The target is a manganese/iron superoxide dismutase C-terminal domain-containing protein from Teratosphaeriaceae.

Target sequence: MGTRASLIAPKRRQQQEQRRYEHRIPPLEFDTTFAKSGVPGFISQHGFRIAWTDYQGLMVDKLNELTAGEPYEHSLMKDIALQFARDPMSASLFNHASMAHNNHHFFSTLSTYPTPLDKEPTLRQSLINTFGSIETLQTTMIDTATAMFGPGFVWLIWARDLDAPAGGIRRGAWRILTTYLAGTPYVEAGYRQQGIDANVQNATSYQAYKNSQPVNTLGAFGSHSKLGREQAKLPPGGTHVQPVLCVNTWEHVWLRDYGINGKRKYLTEWWDVIDWGAVEQLAPKESKGTVDFMRF

Starting minibinder sequence: QKIKEEIQKLEDEIMEIDIEIFEAETPEEFEKVKKKIKKIEKEVKKLLKENKDNPEAQKKLKAILKILKEILDALEELEKNQ

The two are predicted to dock like this:
């Protein structure tokens, strides 16, 4: 099976097809099922084709064009987005990588047989400790998505303070934030990272947003400074963000199935198809419990 | 019936705009997308005036206008950061 000396003739076409698939998009667990049936109770087969098959294909095809022959040709979409987030000359590369990552994240938490949150009791209790109830979490995410000033994503994240005070280890907290267009939730992105507090339209949320912002960001961190190079690997202000759930609010995802006034119904139906098992796997261990690794 | 068909056309144009945003690569191409949005906003405002006595059409047309303004505002913010 080692040698294929006579297989040169169709190289050009085969190379083009291979390059279309070579950019690493993690597969969806239910890709084949969603392509046949949509996401039951949420997105039709046609809606899934628009929002995933065609849209993700467009992002991947463009990423393949932009990365062809470059050292990062085989990097993950997230890593490309973070690598180029602070380079103004790479806006197209960042936008496509970030959007492809965010869209994949959204669909990767959907399932034809979603695990209900009641089956993840440590995650459920951790969320209740922050939000007061799961109903409040749901209402906050849906109201935030409804109130957005443009298309994008609403995220549930675990924010961890990397700076420990003397005498203790700081723990993280659950936060809800928004990203607009192709924005990324990761603080390593610097000026392309979007705010941590998703509901900045009123004074209470705006004050919480100001209190949770990373220290920095644009003027203090030139990419060539000693400080800029050392902080390129850390979030500004010592905060690390781990996203565990998001909802895509872009019109092409919901408009065909739900109609122009159907955004809130789309968001409500989304809540019922979240696979909380997938969310639990994304959640850091410290967000799901207080005991085992601390006691070892 | 006629207004329902016009609303469907407007919804189809929003779907196209979502794609055109990511297909645009140059400032000239982004300006074309913004001009398209502004042209559609004018058509929506015209239809709002022509259909004052149709509450369902008013509700849909106002939602379309809001979405178009949100997309346009987001594009203008994107240009400031590039």
């Amino acid at each position: 099976m080692g040698t294929r000396a006579s297989l040169i003739a169709p190289k050009r076409r085969q190379q083009q097809e291979q390059r279309r698939y070579e950019h690493r998009i993690p597969p969806l667990e239910f890709d084949t099922t969603f392509a046949k049936s949509g996401v039951p109770g949420f997105i039709s087969q046609h809606g899934f084709r628009i929002a995933w098959t065609d849209y993700q294909g467009l992002m991947v095809d463009k990423l393949n064009e932009l990365t062809a022959g470059e050292p990062y040709e085989h990097s993950l979409m997230k890593d490309i987005a973070l690598q180029f987030a602070r380079d103004p000359m790479s806006a197209s590369l960042f936008n496509h990588a970030s959007m492809a990552h965010n869209n994949h994240h959204f669909f990767s938490t959907l399932s034809t047989y979603p695990t209900p949150l009641d089956k993840e009791p440590t995650l459920r209790q951790s969320l209740i400790n922050t939000f007061g109830s799961i109903e409040t979490l749901q209402t906050t995410m849906i109201d935030t998505a409804t109130a957005m000033f443009g298309p994008g994503f609403v995220w549930l994240i675990w924010a961890r303070d990397l700076d420990a005070p003397a005498g203790g280890i700081r723990r993280g907290a659950w936060r809800i934030l928004t990203t607009y267009l192709a924005g990324t939730p990761y603080v390593e992105a610097g000026y392309r990272q979007q705010g941590i507090d998703a509901n900045v339209q009123n004074a209470t949320s705006y004050q919480a947003y100001k209190n949770s912002q990373p220290v920095n960001t644009l003027g203090a961190f030139g990419s060539h400074s000693k400080l800029g190079r050392e902080q390129a690997k850390l979030p500004p202000g010592g905060t690390h963000v781990q996203p565990v759930l998001c909802v895509n609010t872009w019109e092409h995802v919901w408009l065909r199935d739900y109609g122009i006034n159907g955004k809130r119904k789309y968001l409500t139906e989304w809540w019922d198809v979240i696979d909380w098992g997938a969310v639990e796997q994304l959640a850091p261990k410290e967000s799901k419990g207080t005991v085992d690794f601390m006691r070892f | 019936q006629k207004i329902k068909e016009e609303i469907q056309k407007l919804e189809d144009e929003i779907m196209e705009i979502d794609i055109e945003i990511f297909e645009a690569e140059t400032p000239e191409e982004f300006e074309k997308v913004k001009k398209k949005i502004k042209k559609i906003e004018k058509e929506v405002k015209k239809l709002l005036k022509e259909n004052k006595d149709n509450p369902e059409a008013q509700k849909k047309l106002k939602a379309i206008l809001k979405i178009l303004k949100e997309i346009l505002d987001a594009l203008e913010e994107l240009e400031k950061n590039q």

All structures and binding outcomes here are computer predictions, not measurements.

## Positions 25, 70 and 75

What do E25I, E70K and L75I do to the starting design, the first parent?

The variant comes out behind in the prediction and is dropped. Loop residue 25 trades its salt bridge with target Lys62 for packing on Ser92. In helix 3, Lys70 adds a hydrogen bond to target Met148's backbone, while Ile75 makes no lasting contact. The missing charge pair may matter, but no replacement is isolated.

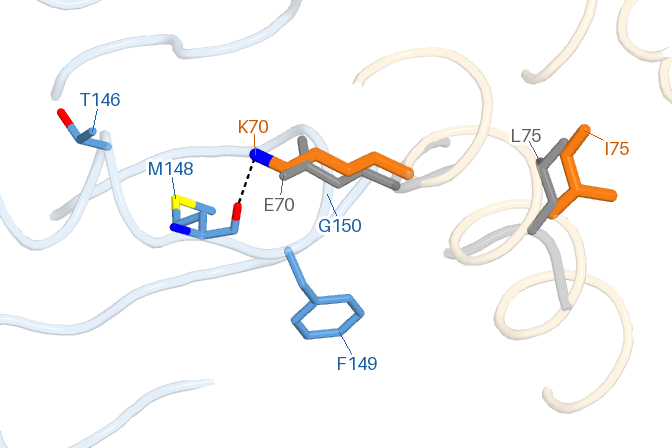
E70K and L75I near target Met148 and Phe149, with old side chains gray, new ones orange and target residues blue. The close-ups each come from a single predicted structure, whose polar contacts are dashed; some don't hold up in repeat predictions, and the text doesn't count them.

## Position 18

Does D18E in helix 1 matter?

It is predicted to be harmless, and the parent stays. Like aspartate, glutamate hydrogen-bonds to the backbone of target Glu251 and His252, which may explain the tie.

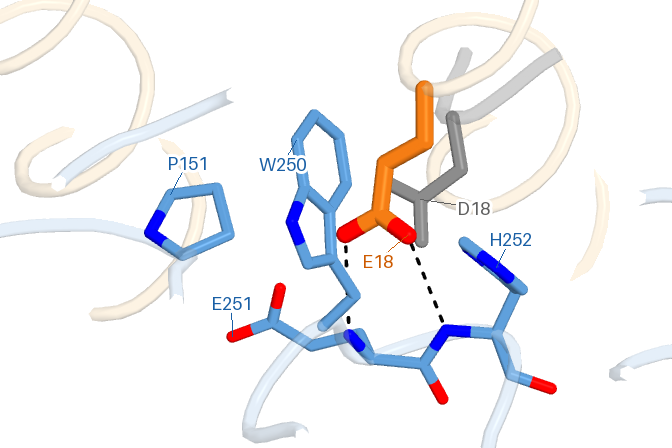
D18E beside target Trp250, Glu251 and His252.

## Position 25

What happens with E25R in the binder's loop?

The predicted loss is large, with no reliable bound structure. The parent's Glu25 pairs with target Lys62, so arginine probably turns attraction into repulsion.

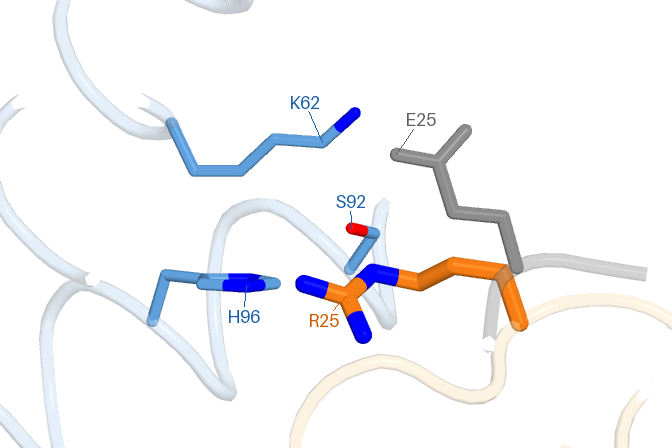
E25R overlaid on the parent's pose, near target Lys62, Ser92 and His96.

## Position 64

How does I64K in helix 3 fare?

It is strongly disfavored by the calculation, and its placement is uncertain. Binder Ile64 rests against target Ile260, a hydrophobic contact that charged lysine presumably suits poorly.

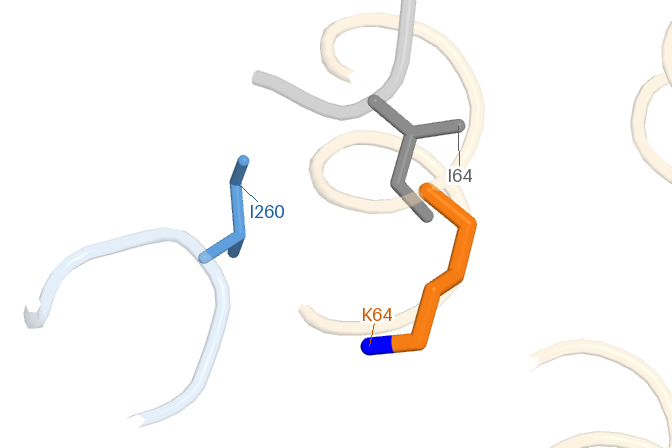
I64K beside target Ile260.

## Position 81

What about N81M, at the end of helix 3?

The prediction is essentially unchanged, and the parent stays. Neither side chain holds a consistent contact with the target.

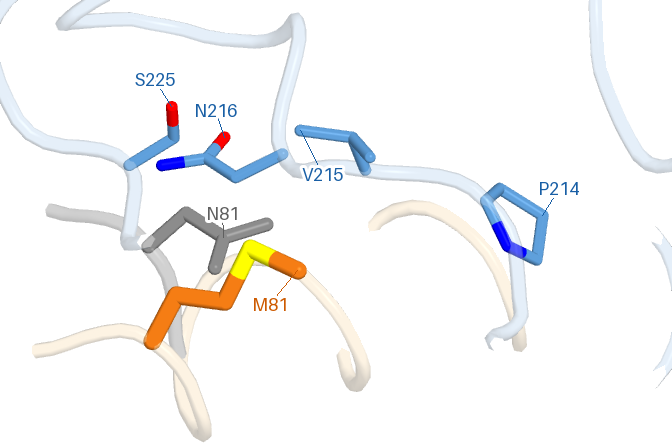
N81M near target Pro214, Val215 and Asn216, with the parent overlaid on the new pose.

## Positions 15, 19 and 22

What follows from M15F, I19A and F22Y in helix 1?

The variant falls far behind in the prediction, with no dependable pose. In the parent, Met15 contacts target Ile50, His252 and Leu255, Ile19 meets Tyr55 and Leu58, and Phe22 nestles among Tyr55, Met99 and Trp250. Added bulk, a cavity or a buried hydroxyl could each be responsible.

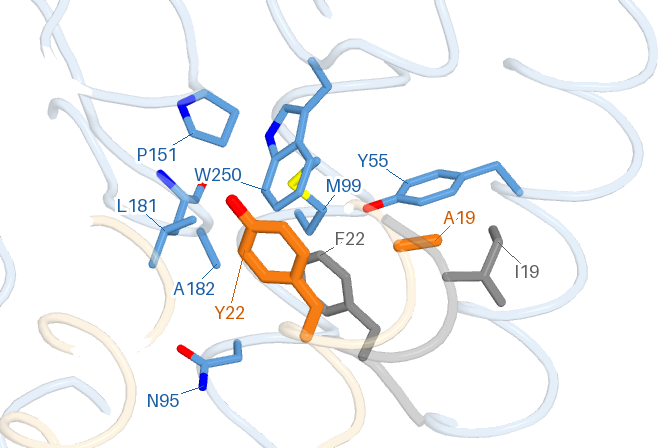
F22Y and I19A overlaid on the parent's pose, near target Tyr55, Met99 and Trp250.

## Positions 63, 70 and 71

How does helix 3 take A63L, E70K and I71L?

Together they are predicted to be very harmful, leaving the binding arrangement unresolved. The original residues touch target Ile260, Phe149 and Pro151, respectively. Leucine might crowd the space alanine fills, though the replacements cannot be judged separately.

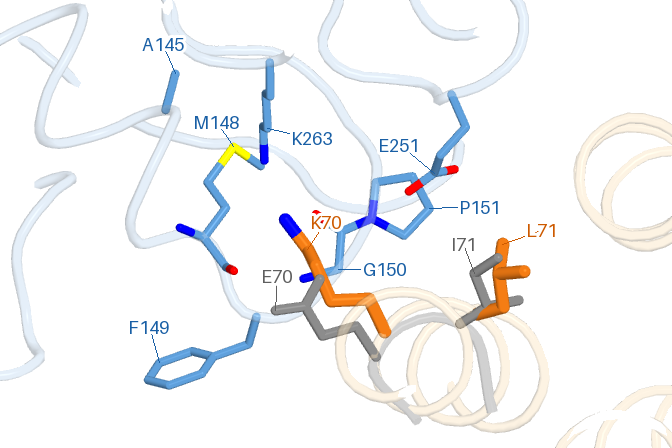
E70K and I71L overlaid on the parent's pose, near target Phe149 and Pro151.

## Position 15

What does M15I do in helix 1?

It brings a predicted gain, and this variant becomes the parent. Isoleucine retains contact with target His252 and Leu255 and exchanges Ile50 for Arg256. Binder Glu11 gains a hydrogen bond to target Ile260's backbone, while binder Ile71 leaves target Pro151. The shorter, branched side chain may seat the helix better.

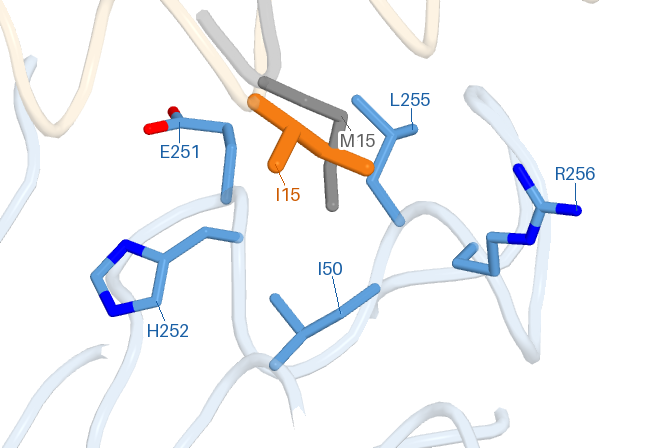
M15I among target Ile50, His252, Leu255 and Arg256.

## Position 18 with Ile15

How does D18E fare in this parent?

The calculation is again indifferent, so Asp18 stays. Either acid makes the same hydrogen bonds, and either sits near the like charge of target Glu251.

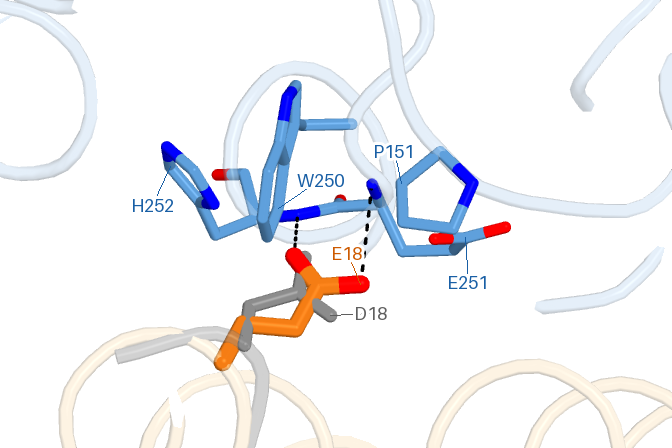
D18E near target Pro151, Trp250, Glu251 and His252.

## Position 74

What is the effect of A74F in helix 3?

It is disfavored by the calculation and set aside. Alanine touches target Leu181, and phenylalanine also reaches Phe149 and Tyr180. However, the binder shifts, and its Glu25 loses the salt bridge to target Lys62, which may outweigh the extra packing.

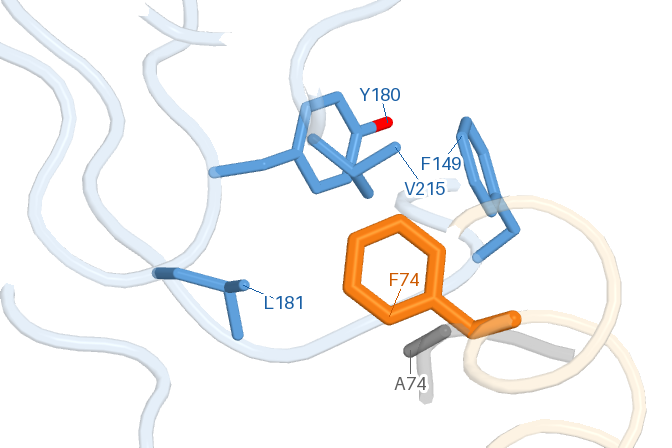
A74F near target Phe149, Tyr180 and Leu181, with the parent overlaid on the new pose.

## Position 77

Does E77Y in helix 3 change anything?

The variant is predicted to be level with the parent, which stays. A salt bridge to target Lys210 gives way to packing against Lys210 and Leu181, apparently an even trade.

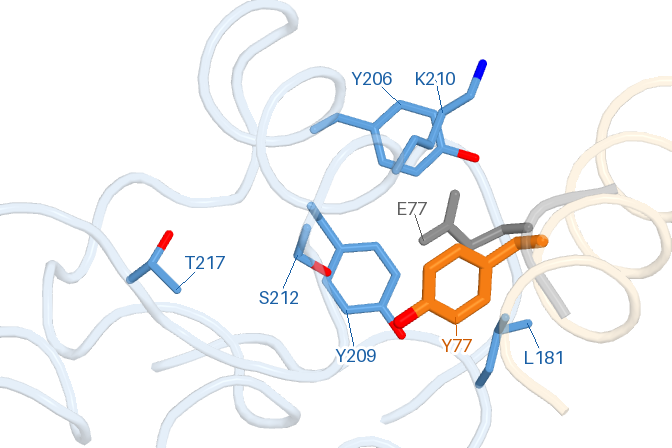
E77Y beside target Leu181 and Lys210.

## Positions 15, 19 and 25

What comes of I15Q, I19V and E25K?

A large predicted loss follows, without a trustworthy pose. Glutamine puts a polar group where binder Ile15 meets target Leu255, valine shortens the side chain touching target Tyr55, and lysine replaces the acid paired with target Lys62. Repulsion would fit the E25R result, but all three may contribute.

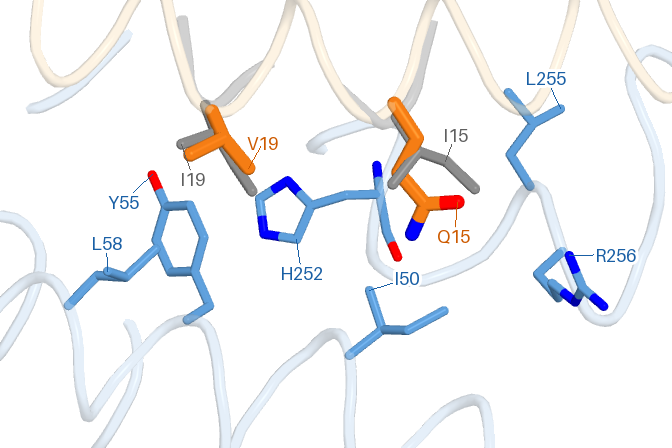
I15Q and I19V overlaid on the parent's pose, near target Tyr55, His252 and Leu255.

## Positions 18, 19 and 82

How do D18E, I19M and Q82H work together?

They come out ahead in the prediction, and all three enter the new parent. Glu18 preserves the existing hydrogen bonds. Met19 extends the packing from target Tyr55 to Asp54 and Leu58, and terminal His82 settles against target Ala91, which glutamine only grazes. D18E alone is neutral, so the added packing is a plausible cause, though no single replacement can be credited.

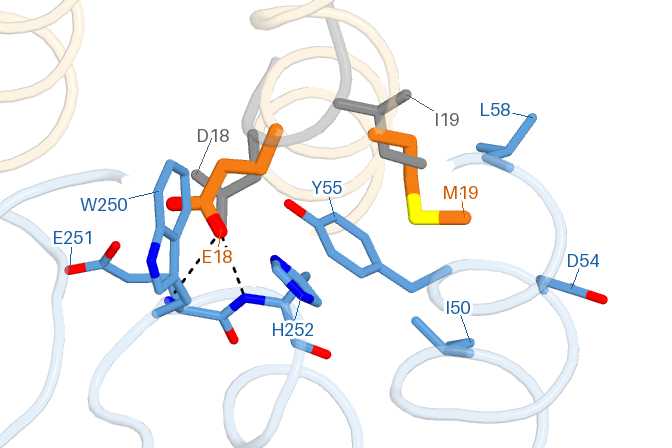
D18E and I19M near target Asp54, Tyr55, Leu58 and His252.

## Position 59

What does K59R do in helix 3?

It is predicted to be harmless but is not kept. Both long, positive side chains lie against target Asn261.

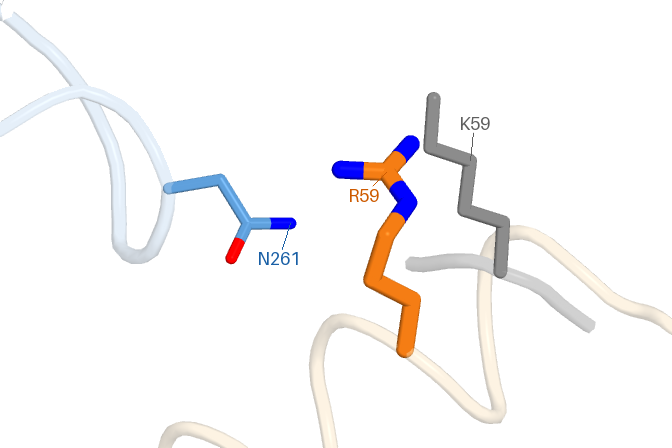
K59R beside target Asn261.

## Positions 23, 59 and 70

Where do E23Y, K59V and E70D leave the design?

The prediction barely moves, and the parent stays. Loop residue 23, formerly just brushing target Leu58, now packs on and hydrogen-bonds to Leu58 and Lys62. Val59 nearly loses target Asn261, while Asp70 keeps target Phe149 and Gly150 without sitting close to Glu251's charge. Gains and losses may cancel.

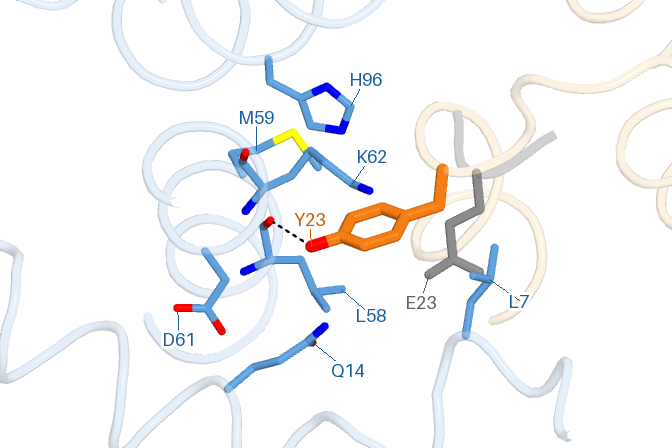
E23Y near target Leu58 and Lys62.

## Positions 23, 70 and 74

What results from E23F, E70N and A74W?

The calculation shows no real preference, so the parent is retained. Phe23 reaches target Leu58, Met59, Lys62 and His96. Trp74 adds target Tyr180, Tyr209 and a hydrogen bond to Phe149's backbone, so a large ring can be accommodated here in this combination. Asn70 loses target Gly150 and binder Leu78 leaves target Leu181, perhaps offsetting those additions.

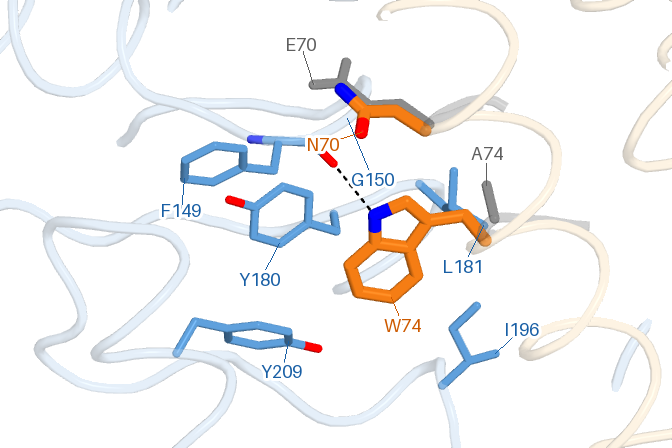
A74W and E70N near target Phe149, Leu181 and Tyr209, with the parent overlaid on the new pose.

## The resulting design

The best design carries M15I, D18E, I19M and Q82H. It comes out far ahead of the start in the prediction, with a confidently modelled interface.

Final sequence: QKIKEEIQKLEDEIIEIEMEIFEAETPEEFEKVKKKIKKIEKEVKKLLKENKDNPEAQKKLKAILKILKEILDALEELEKNH

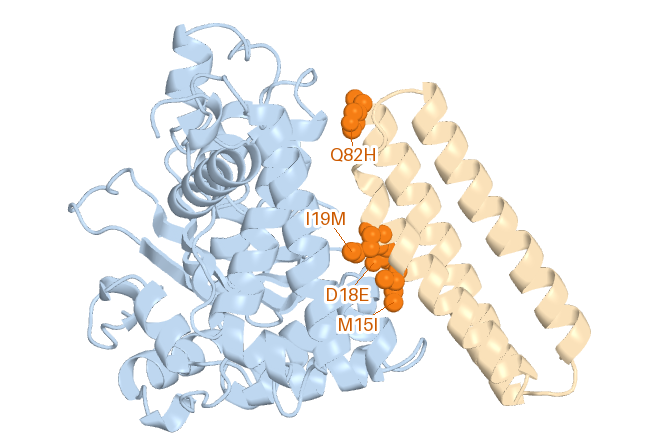
The final complex, with the target pale blue, the binder pale orange and changed side chains as orange spheres.

## What does this target want from a binder?

The predictions favor hydrophobic packing along helix 1: Ile15 against target His252 and Leu255, Met19 against Tyr55 and Leu58, and Phe22 against Met99 and Trp250. They also favor well-placed acids, with either aspartate or glutamate at 18 bonding to the backbone of target Glu251 and His252, and Glu25 pairing with target Lys62. Binder Asp12 pairs with target Arg256, though it is never varied.

In helix 3, the favored design sets Ala63, Ile64 and Ile67 against target Ile260, and Ala74 and Leu78 against target Leu181. Binder positions 59, 77 and 81 tolerate the replacements tried.

The predictions argue against positive charge at 25, lysine at 64 and phenylalanine alone at 74. Extra contacts from aromatic residues at 23, 74 or 77 bring no net predicted gain in these variants.